The site on this DUF5606 domain-containing protein from Bacteroidales poses a problem of mixed chemistry. Its strands and loops present methionine, isoleucine, proline and tyrosine side chains among arginines and small polar groups. A binder has to cover the nonpolar surface while leaving the polar groups either in water or paired with suitable partners.

Target sequence: MFERILTISGKPGLYRLLSQGRNMFIVEAVDATKKRMPVYNSDKVVMLDDIAIYTDTEEIPLREVFAKIQEKEGGVLPFDMKAATPEELVEYFESVMPDYDRERVYLTHIKKIYAWYNILVENGVVDFTQEEVAEEAAE

The starting design is a helical minibinder of 64 residues: SAEEAIESIRRAKEYFNPEEFIEFLKSYINHLAKELKKTGDEKVLEALLLAIEVYKYYKKLYNQ

Predicted structure:
């Protein structure tokens, strides 16, 4: 489920990939409307599962960041981003990602992560675990 | 190209109800028209003409 979630530049919210053709995607909005629409090669699309967050030592997949928030909160974030101060927003992120790279990860990125997390959880996209590798069981 | 247009239209018909499909065809025609204006590509023109014919067919079929 998470592996099919994407964002489209210039359009608010998140979308789920339904079909991928050579020159066109068909997507469904991650919200109550579940509206379907085409997305063309001229649109700028980013798959959330391709996003990683910089830390002091490595890059952490966005999926793992969401998993950390969910483990701590069990649901939506416990604050209103519009009411929180910049300091409060950064402080919360530090509690989840203490080693995040403060020179590369800005408040705008942090706010986007929070907004995306809440959208996903509110709409039932809650499995942030990595896909199991079938051959691993042989140990 | 016309092949790419056929594939896109066929895939869209699988995922959209009749009203959504008509809206898709309008959106796709507009997209191809913009692409043609940008590139002047003859293959884009072929795709555009095909999409217009498909739109005319299904608009008549669903409206009458």
């Amino acid at each position: 489920m998470f592996e099919r979630i994407l964002t489209i530049s210039g359009k608010p919210g998140l979308y789920r990939l339904l079909s991928q053709g050579r020159n066109m995607f068909i997507v469904e909005a991650v919200d109550a409307t579940k509206k379907r629409m085409p997305v063309y090669n001229s649109d700028k699309v980013v798959m959330l599962d391709d996003i990683a967050i910089y830390t002091d030592t490595e890059e952490i997949p966005l999926r793992e960041v969401f998993a950390k928030i969910q483990e701590k909160e069990g649901g939506v974030l416990p604050f209103d981003m519009k009411a929180a101060t910049p300091e409060e927003l950064v402080e919360y992120f530090e509690s989840v990602m203490p080693d995040y790279d403060r020179e590369r990860v800005y408040l705008t990125h942090i706010k986007k992560i929070y907004a995306w997390y809440n959208i996903l959880v509110e709409n039932g996209v809650v499995d942030f675990t990595q896909e199991e590798v079938a051959e691993e069981a042989a140990e | 190209s016309a092949e790419e247009a056929i594939e896109s239209i066929r895939r869209a018909k699988e995922y959209f109800n009749p009203e959504e499909f008509i809206e898709f065809l309008k959106s796709y025609i507009n997209h191809l028209a913009k692409e043609l204006k940008k590139t002047g590509d003859e293959k884009v023109l072929e795709a555009l003409l095909l999409a217009i014919e498909v739109y005319k067919y299904y608009k008549k079929l669903y409206n009458q």

All structures and changes in binding described here are computational predictions, and none has been checked by experiment. Each variant is made from the running best, initially the starting design, and compared with it.

## Tyr15 to Ser

Swapping binder Tyr15 to Ser decreases predicted affinity. In the first helix, the tyrosine lies against target Leu18, Ser19 and Ile26, and hydrogen-bonds to the Leu18 backbone and, through its own backbone, to Arg36. The variant cannot be placed reliably on the target, probably because serine is too small to cover this surface.

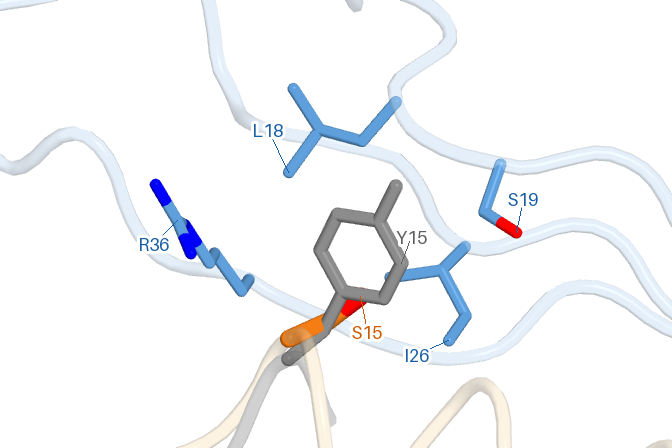
Binder Tyr15 to Ser, with the old side chain gray, the new one orange, and target Leu18, Ser19, Ile26 and Arg36 blue. These views use one predicted model apiece and draw its polar contacts as dashes; the text follows the consensus of the predictions, so the two can differ.

## Tyr28 to Met

With Tyr28 to Met, in the binder's second helix, predicted affinity decreases. Tyr28 rests against target Tyr40 and makes a backbone hydrogen bond to it. No dependable complex emerges with methionine, whose flexible chain may be a poorer partner for an aromatic ring.

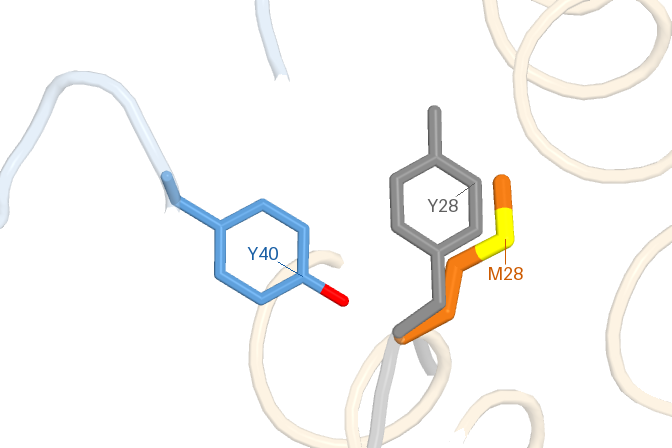
Binder Tyr28 to Met beside target Tyr40.

## Phe24 to Tyr

Phe24 to Tyr decreases predicted affinity. This second-helix phenylalanine contacts target Met24 and Pro38, both nonpolar. The variant's binding geometry is uncertain, but the added hydroxyl plausibly has to shed water without finding a partner.

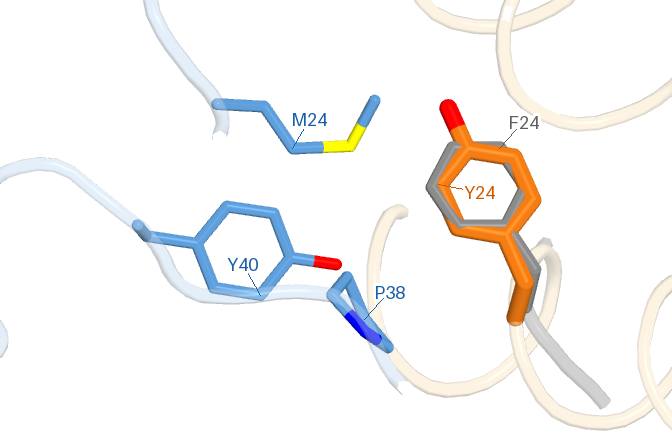
Binder Phe24 to Tyr near target Met24, Pro38 and Tyr40.

## Glu7 to Ser

Glu7 to Ser leaves predicted affinity essentially unchanged and is not kept. The first helix loses a salt bridge to target Arg22, while binder Arg11 trades contact with target Gly21 for a hydrogen bond to the Met24 backbone. The salt bridge appears dispensable, or its loss is compensated.

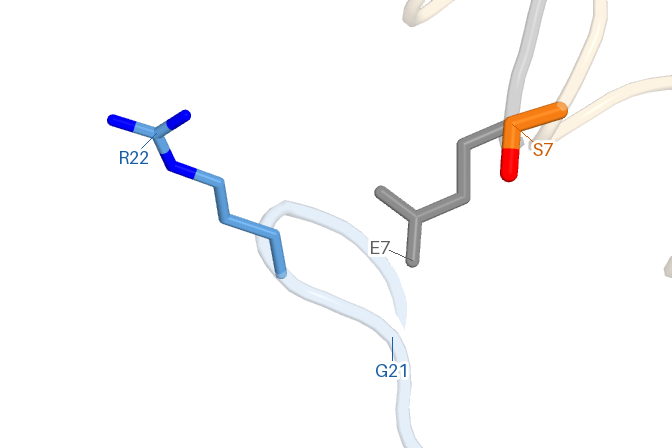
Binder Glu7 to Ser beside target Gly21 and Arg22.

## His31 to Gln

After His31 to Gln, predicted affinity stays about level, so histidine remains. Glutamine preserves the second helix's contact with target Tyr40 and adds a hydrogen bond to Ser42, which may do little more than replace one to water.

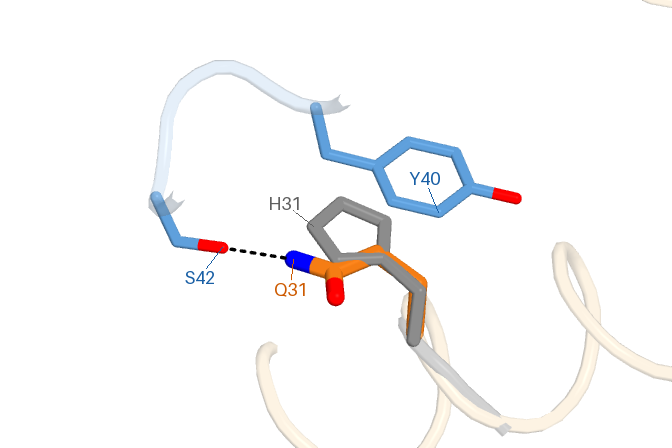
Binder His31 to Gln with target Tyr40 and Ser42.

## Glu7 to Leu, Ala12 to Gly

Combining Glu7 to Leu with Ala12 to Gly decreases predicted affinity sharply. Beforehand, Glu7 pairs with target Arg22 and Ala12 grazes target Met24 and Ile26; afterwards, the binder has no reliable placement. Since serine is tolerated at position 7, lost charge is an unlikely explanation. Glycine may loosen the first helix, or leucine may suit its polar surroundings poorly.

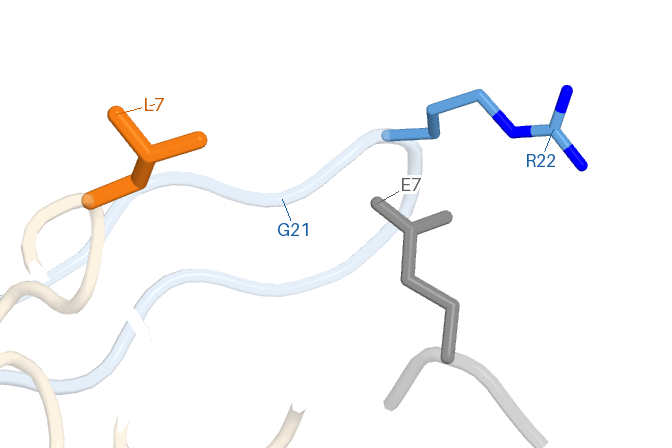
Binder Glu7 to Leu, overlaid on the earlier design's pose, near target Gly21 and Arg22.

## Ser27 to Ala

The swap of Ser27 to Ala decreases predicted affinity. It removes the second-helix hydroxyl that hydrogen-bonds to target Tyr40. Although the resulting complex is too uncertain to interpret, so small a chemical change suggests that this bond matters.

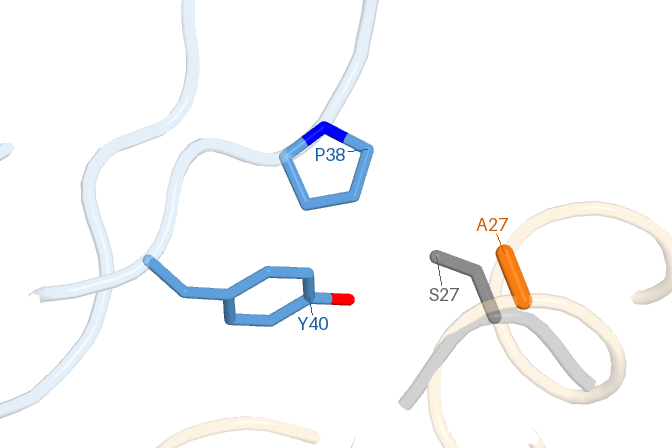
Binder Ser27 to Ala beside target Pro38 and Tyr40.

## Ser8 to Asn

Ser8 to Asn increases predicted affinity, and this variant becomes the running best. Asparagine keeps serine's contact with target Met24 and adds a hydrogen bond to Asn23. Binder Arg11 shifts as it does in the neutral Glu7 to Ser variant, so the amide's longer reach from the first helix to the target loop is the likelier cause.

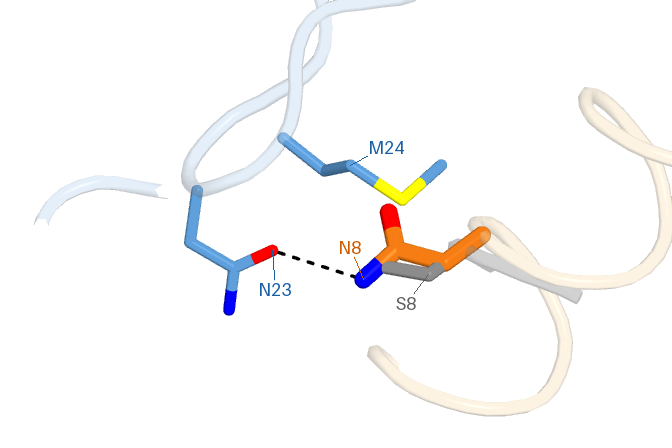
Binder Ser8 to Asn with target Asn23 and Met24.

## Tyr15 to Lys, Phe16 to Tyr

When Tyr15 to Lys accompanies Phe16 to Tyr, predicted affinity decreases greatly. The original pair covers target Leu18, Ser19, Ile26, Arg36 and Met37, whereas the variant yields no trustworthy arrangement. A charge and a hydroxyl may both be costly on this partly nonpolar patch, but their effects cannot be separated.

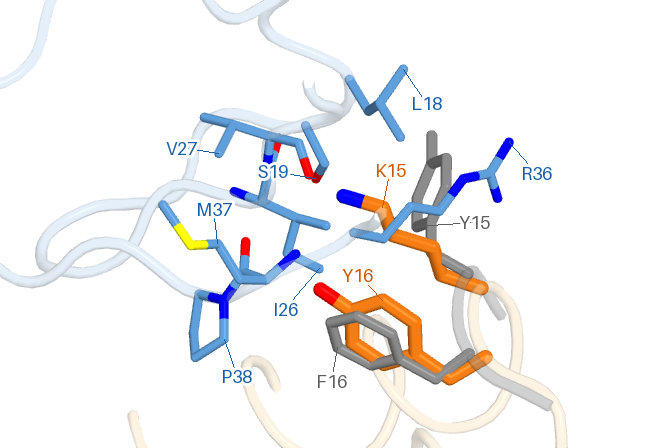
Binder Tyr15 to Lys and Phe16 to Tyr, overlaid on the earlier design's pose, with target residues including Leu18, Ile26, Arg36 and Met37.

## Glu4 to Asp

With Glu4 to Asp, predicted affinity increases, and the swap is carried forward. Near the start of the first helix, glutamate only brushes target Arg22 and Asn23, while the shorter aspartate lies against Arg22 and forms a salt bridge. Binder Glu7 and Asn8 also settle against Arg22, with Asn8 bonding to its backbone instead of to Asn23. Binder Arg11 and Tyr15 lose their hydrogen bonds to the target Met24 and Leu18 backbones. The gain may reflect this broader rearrangement more than any single bond.

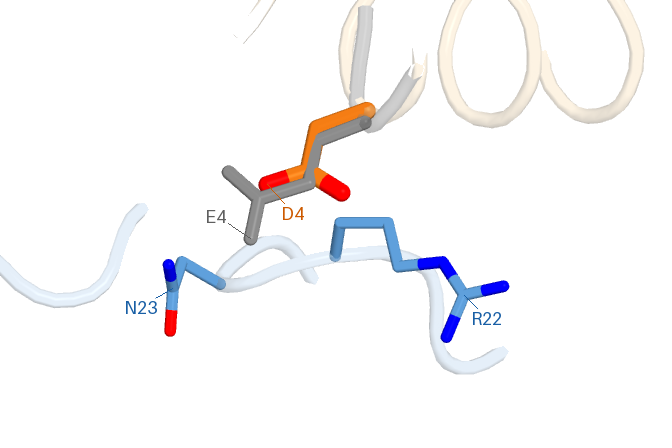
Binder Glu4 to Asp beside target Arg22 and Asn23.

## Phe16 to Met

Phe16 to Met increases predicted affinity, giving a new running best. From the loop after the first helix, both side chains contact target Ile26, Arg36 and Met37. Binder Glu20 now meets Arg36 and hydrogen-bonds to its backbone, while binder Arg11 loses its packing against target Gln20. Flexible methionine may fit the patch in a way that lets the second helix approach.

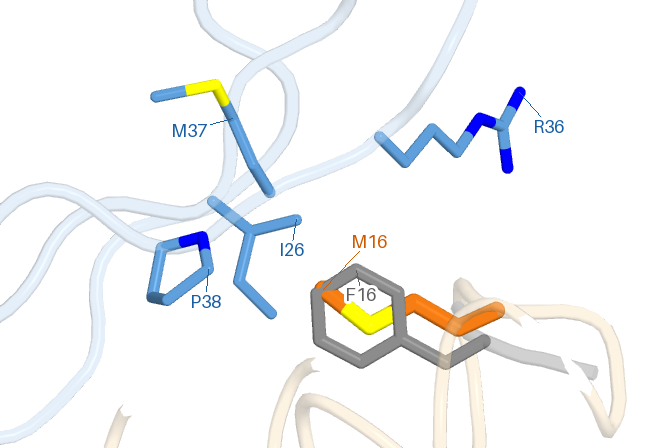
Binder Phe16 to Met among target Ile26, Arg36, Met37 and Pro38.

## Met16 to Ala, His31 to Met

Together, Met16 to Ala and His31 to Met cause a large decrease in predicted affinity. No credible bound structure results. Alanine probably cannot span target Ile26, Arg36 and Met37 as methionine does, but replacing the histidine against target Tyr40 could also contribute.

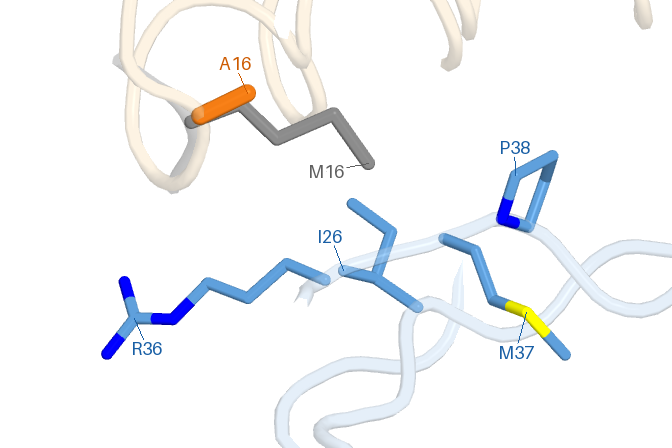
Binder Met16 to Ala near target Ile26, Arg36, Met37 and Pro38.

## Asp4 to Gly

Asp4 to Gly makes little difference to predicted affinity, and aspartate stays. Glycine gives up the salt bridge and scarcely reaches target Arg22, while binder Arg11 regains its packing against target Gln20. The earlier benefit of aspartate may therefore owe more to removing the longer glutamate than to pairing charges.

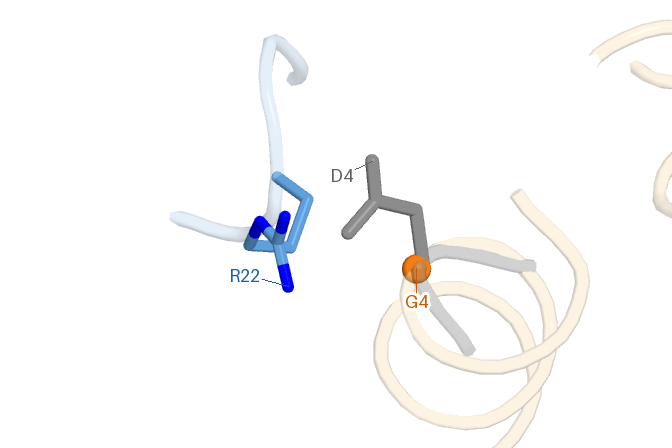
Binder Asp4 to Gly beside target Arg22.

## Asp4 to Glu, Arg11 to Ile

Under Asp4 to Glu and Arg11 to Ile, predicted affinity holds roughly steady, and neither swap is retained. Glu4 still touches target Arg22, but the salt bridge passes to binder Glu7. Isoleucine loses arginine's hydrogen bonds to target Ser19 and the Gln20 backbone and only skims that region, while binder Tyr15 loses contact with target Ile26. Opposing effects could be cancelling.

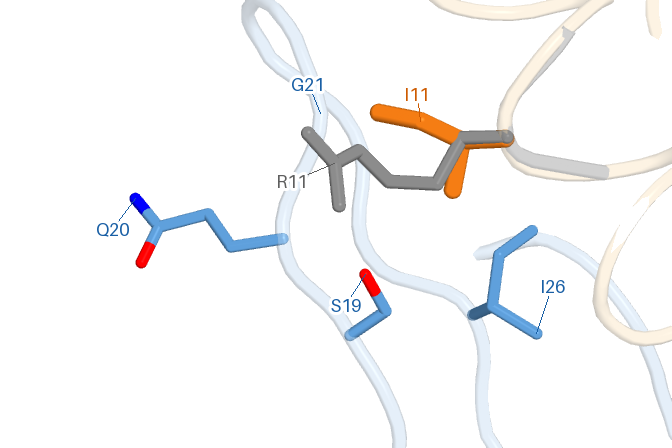
Binder Arg11 to Ile near target Ser19, Gln20, Gly21 and Ile26.

## Arg11 to Leu, Ala33 to Gly

Pairing Arg11 to Leu with Ala33 to Gly increases predicted affinity, and both enter the running best. In the first helix, leucine replaces arginine's hydrogen bonds with packing against target Ser19 and Ile26, perhaps fitting where beta-branched isoleucine does not. Position 33, in the second helix, has no lasting target contact before or after. The contacts point to leucine, but no variant isolates it.

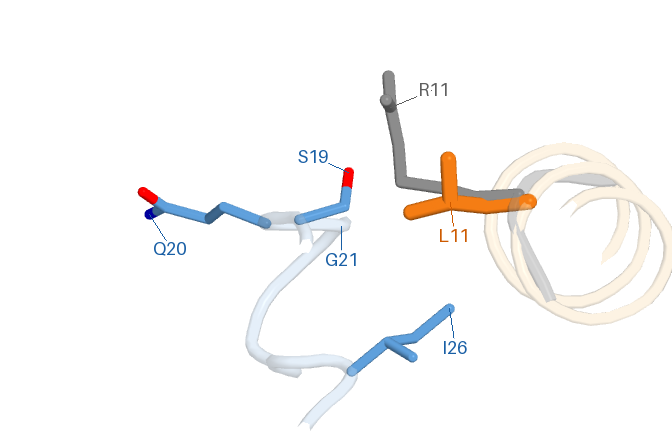
Binder Arg11 to Leu near target Ser19, Gln20, Gly21 and Ile26.

## Glu46 to Arg

Glu46 to Arg leaves predicted affinity about the same and is not adopted. Neither side chain engages the target consistently from the third helix, which probably explains why reversing the charge matters so little.

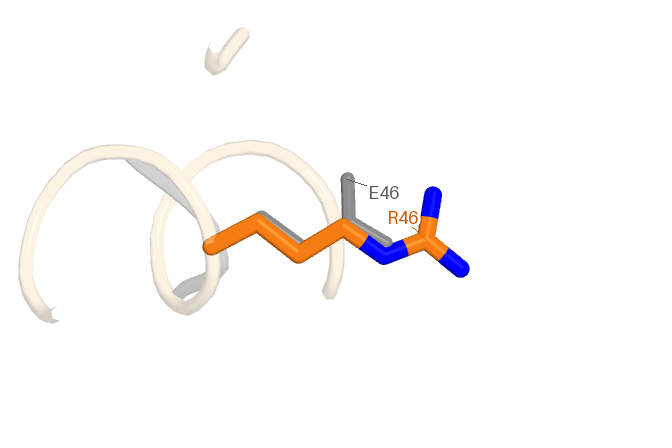
Binder Glu46 to Arg, with no target residue close enough to draw.

## What the target asks of a binder

The best design overall carries Glu4 to Asp, Ser8 to Asn, Arg11 to Leu, Phe16 to Met and Ala33 to Gly. Its predicted affinity is far above that of the starting design, and its interface is modelled with confidence.

Final sequence: SAEDAIENIRLAKEYMNPEEFIEFLKSYINHLGKELKKTGDEKVLEALLLAIEVYKYYKKLYNQ

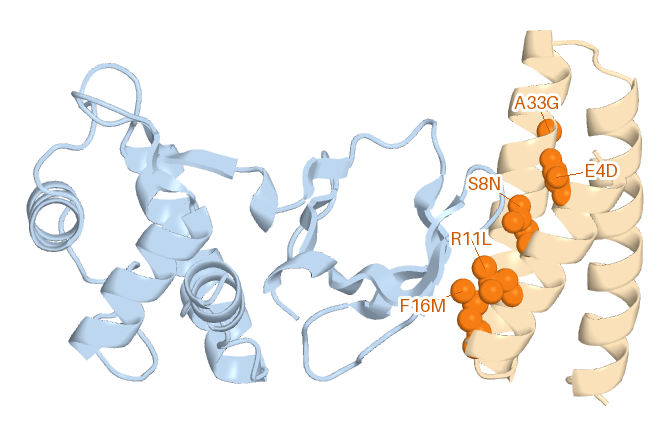
The final complex, with the target pale blue, the binder pale orange, and side chains that differ from the start as orange spheres.

The predictions favor nonpolar cover around target Ile26, supplied by binder Tyr15, a flexible Met16 and probably Leu11. They also favor the hydroxyl-free ring of binder Phe24 against target Met24 and Pro38, and both the hydroxyl of Ser27 and the ring of Tyr28 beside target Tyr40. Position 31 accepts histidine or glutamine. At the target's Arg22 loop, asparagine is preferred at binder position 8, with a short residue, aspartate or glycine, at position 4, while individual salt bridges seem optional.

The predictions argue against shrinking binder Tyr15, adding a hydroxyl to Phe24, or stripping the hydroxyl from Ser27 or the ring from Tyr28. Leu7 with Gly12, Lys15 with Tyr16, and Ala16 with Met31 are also best avoided in the binder, although that evidence applies only to the pairs.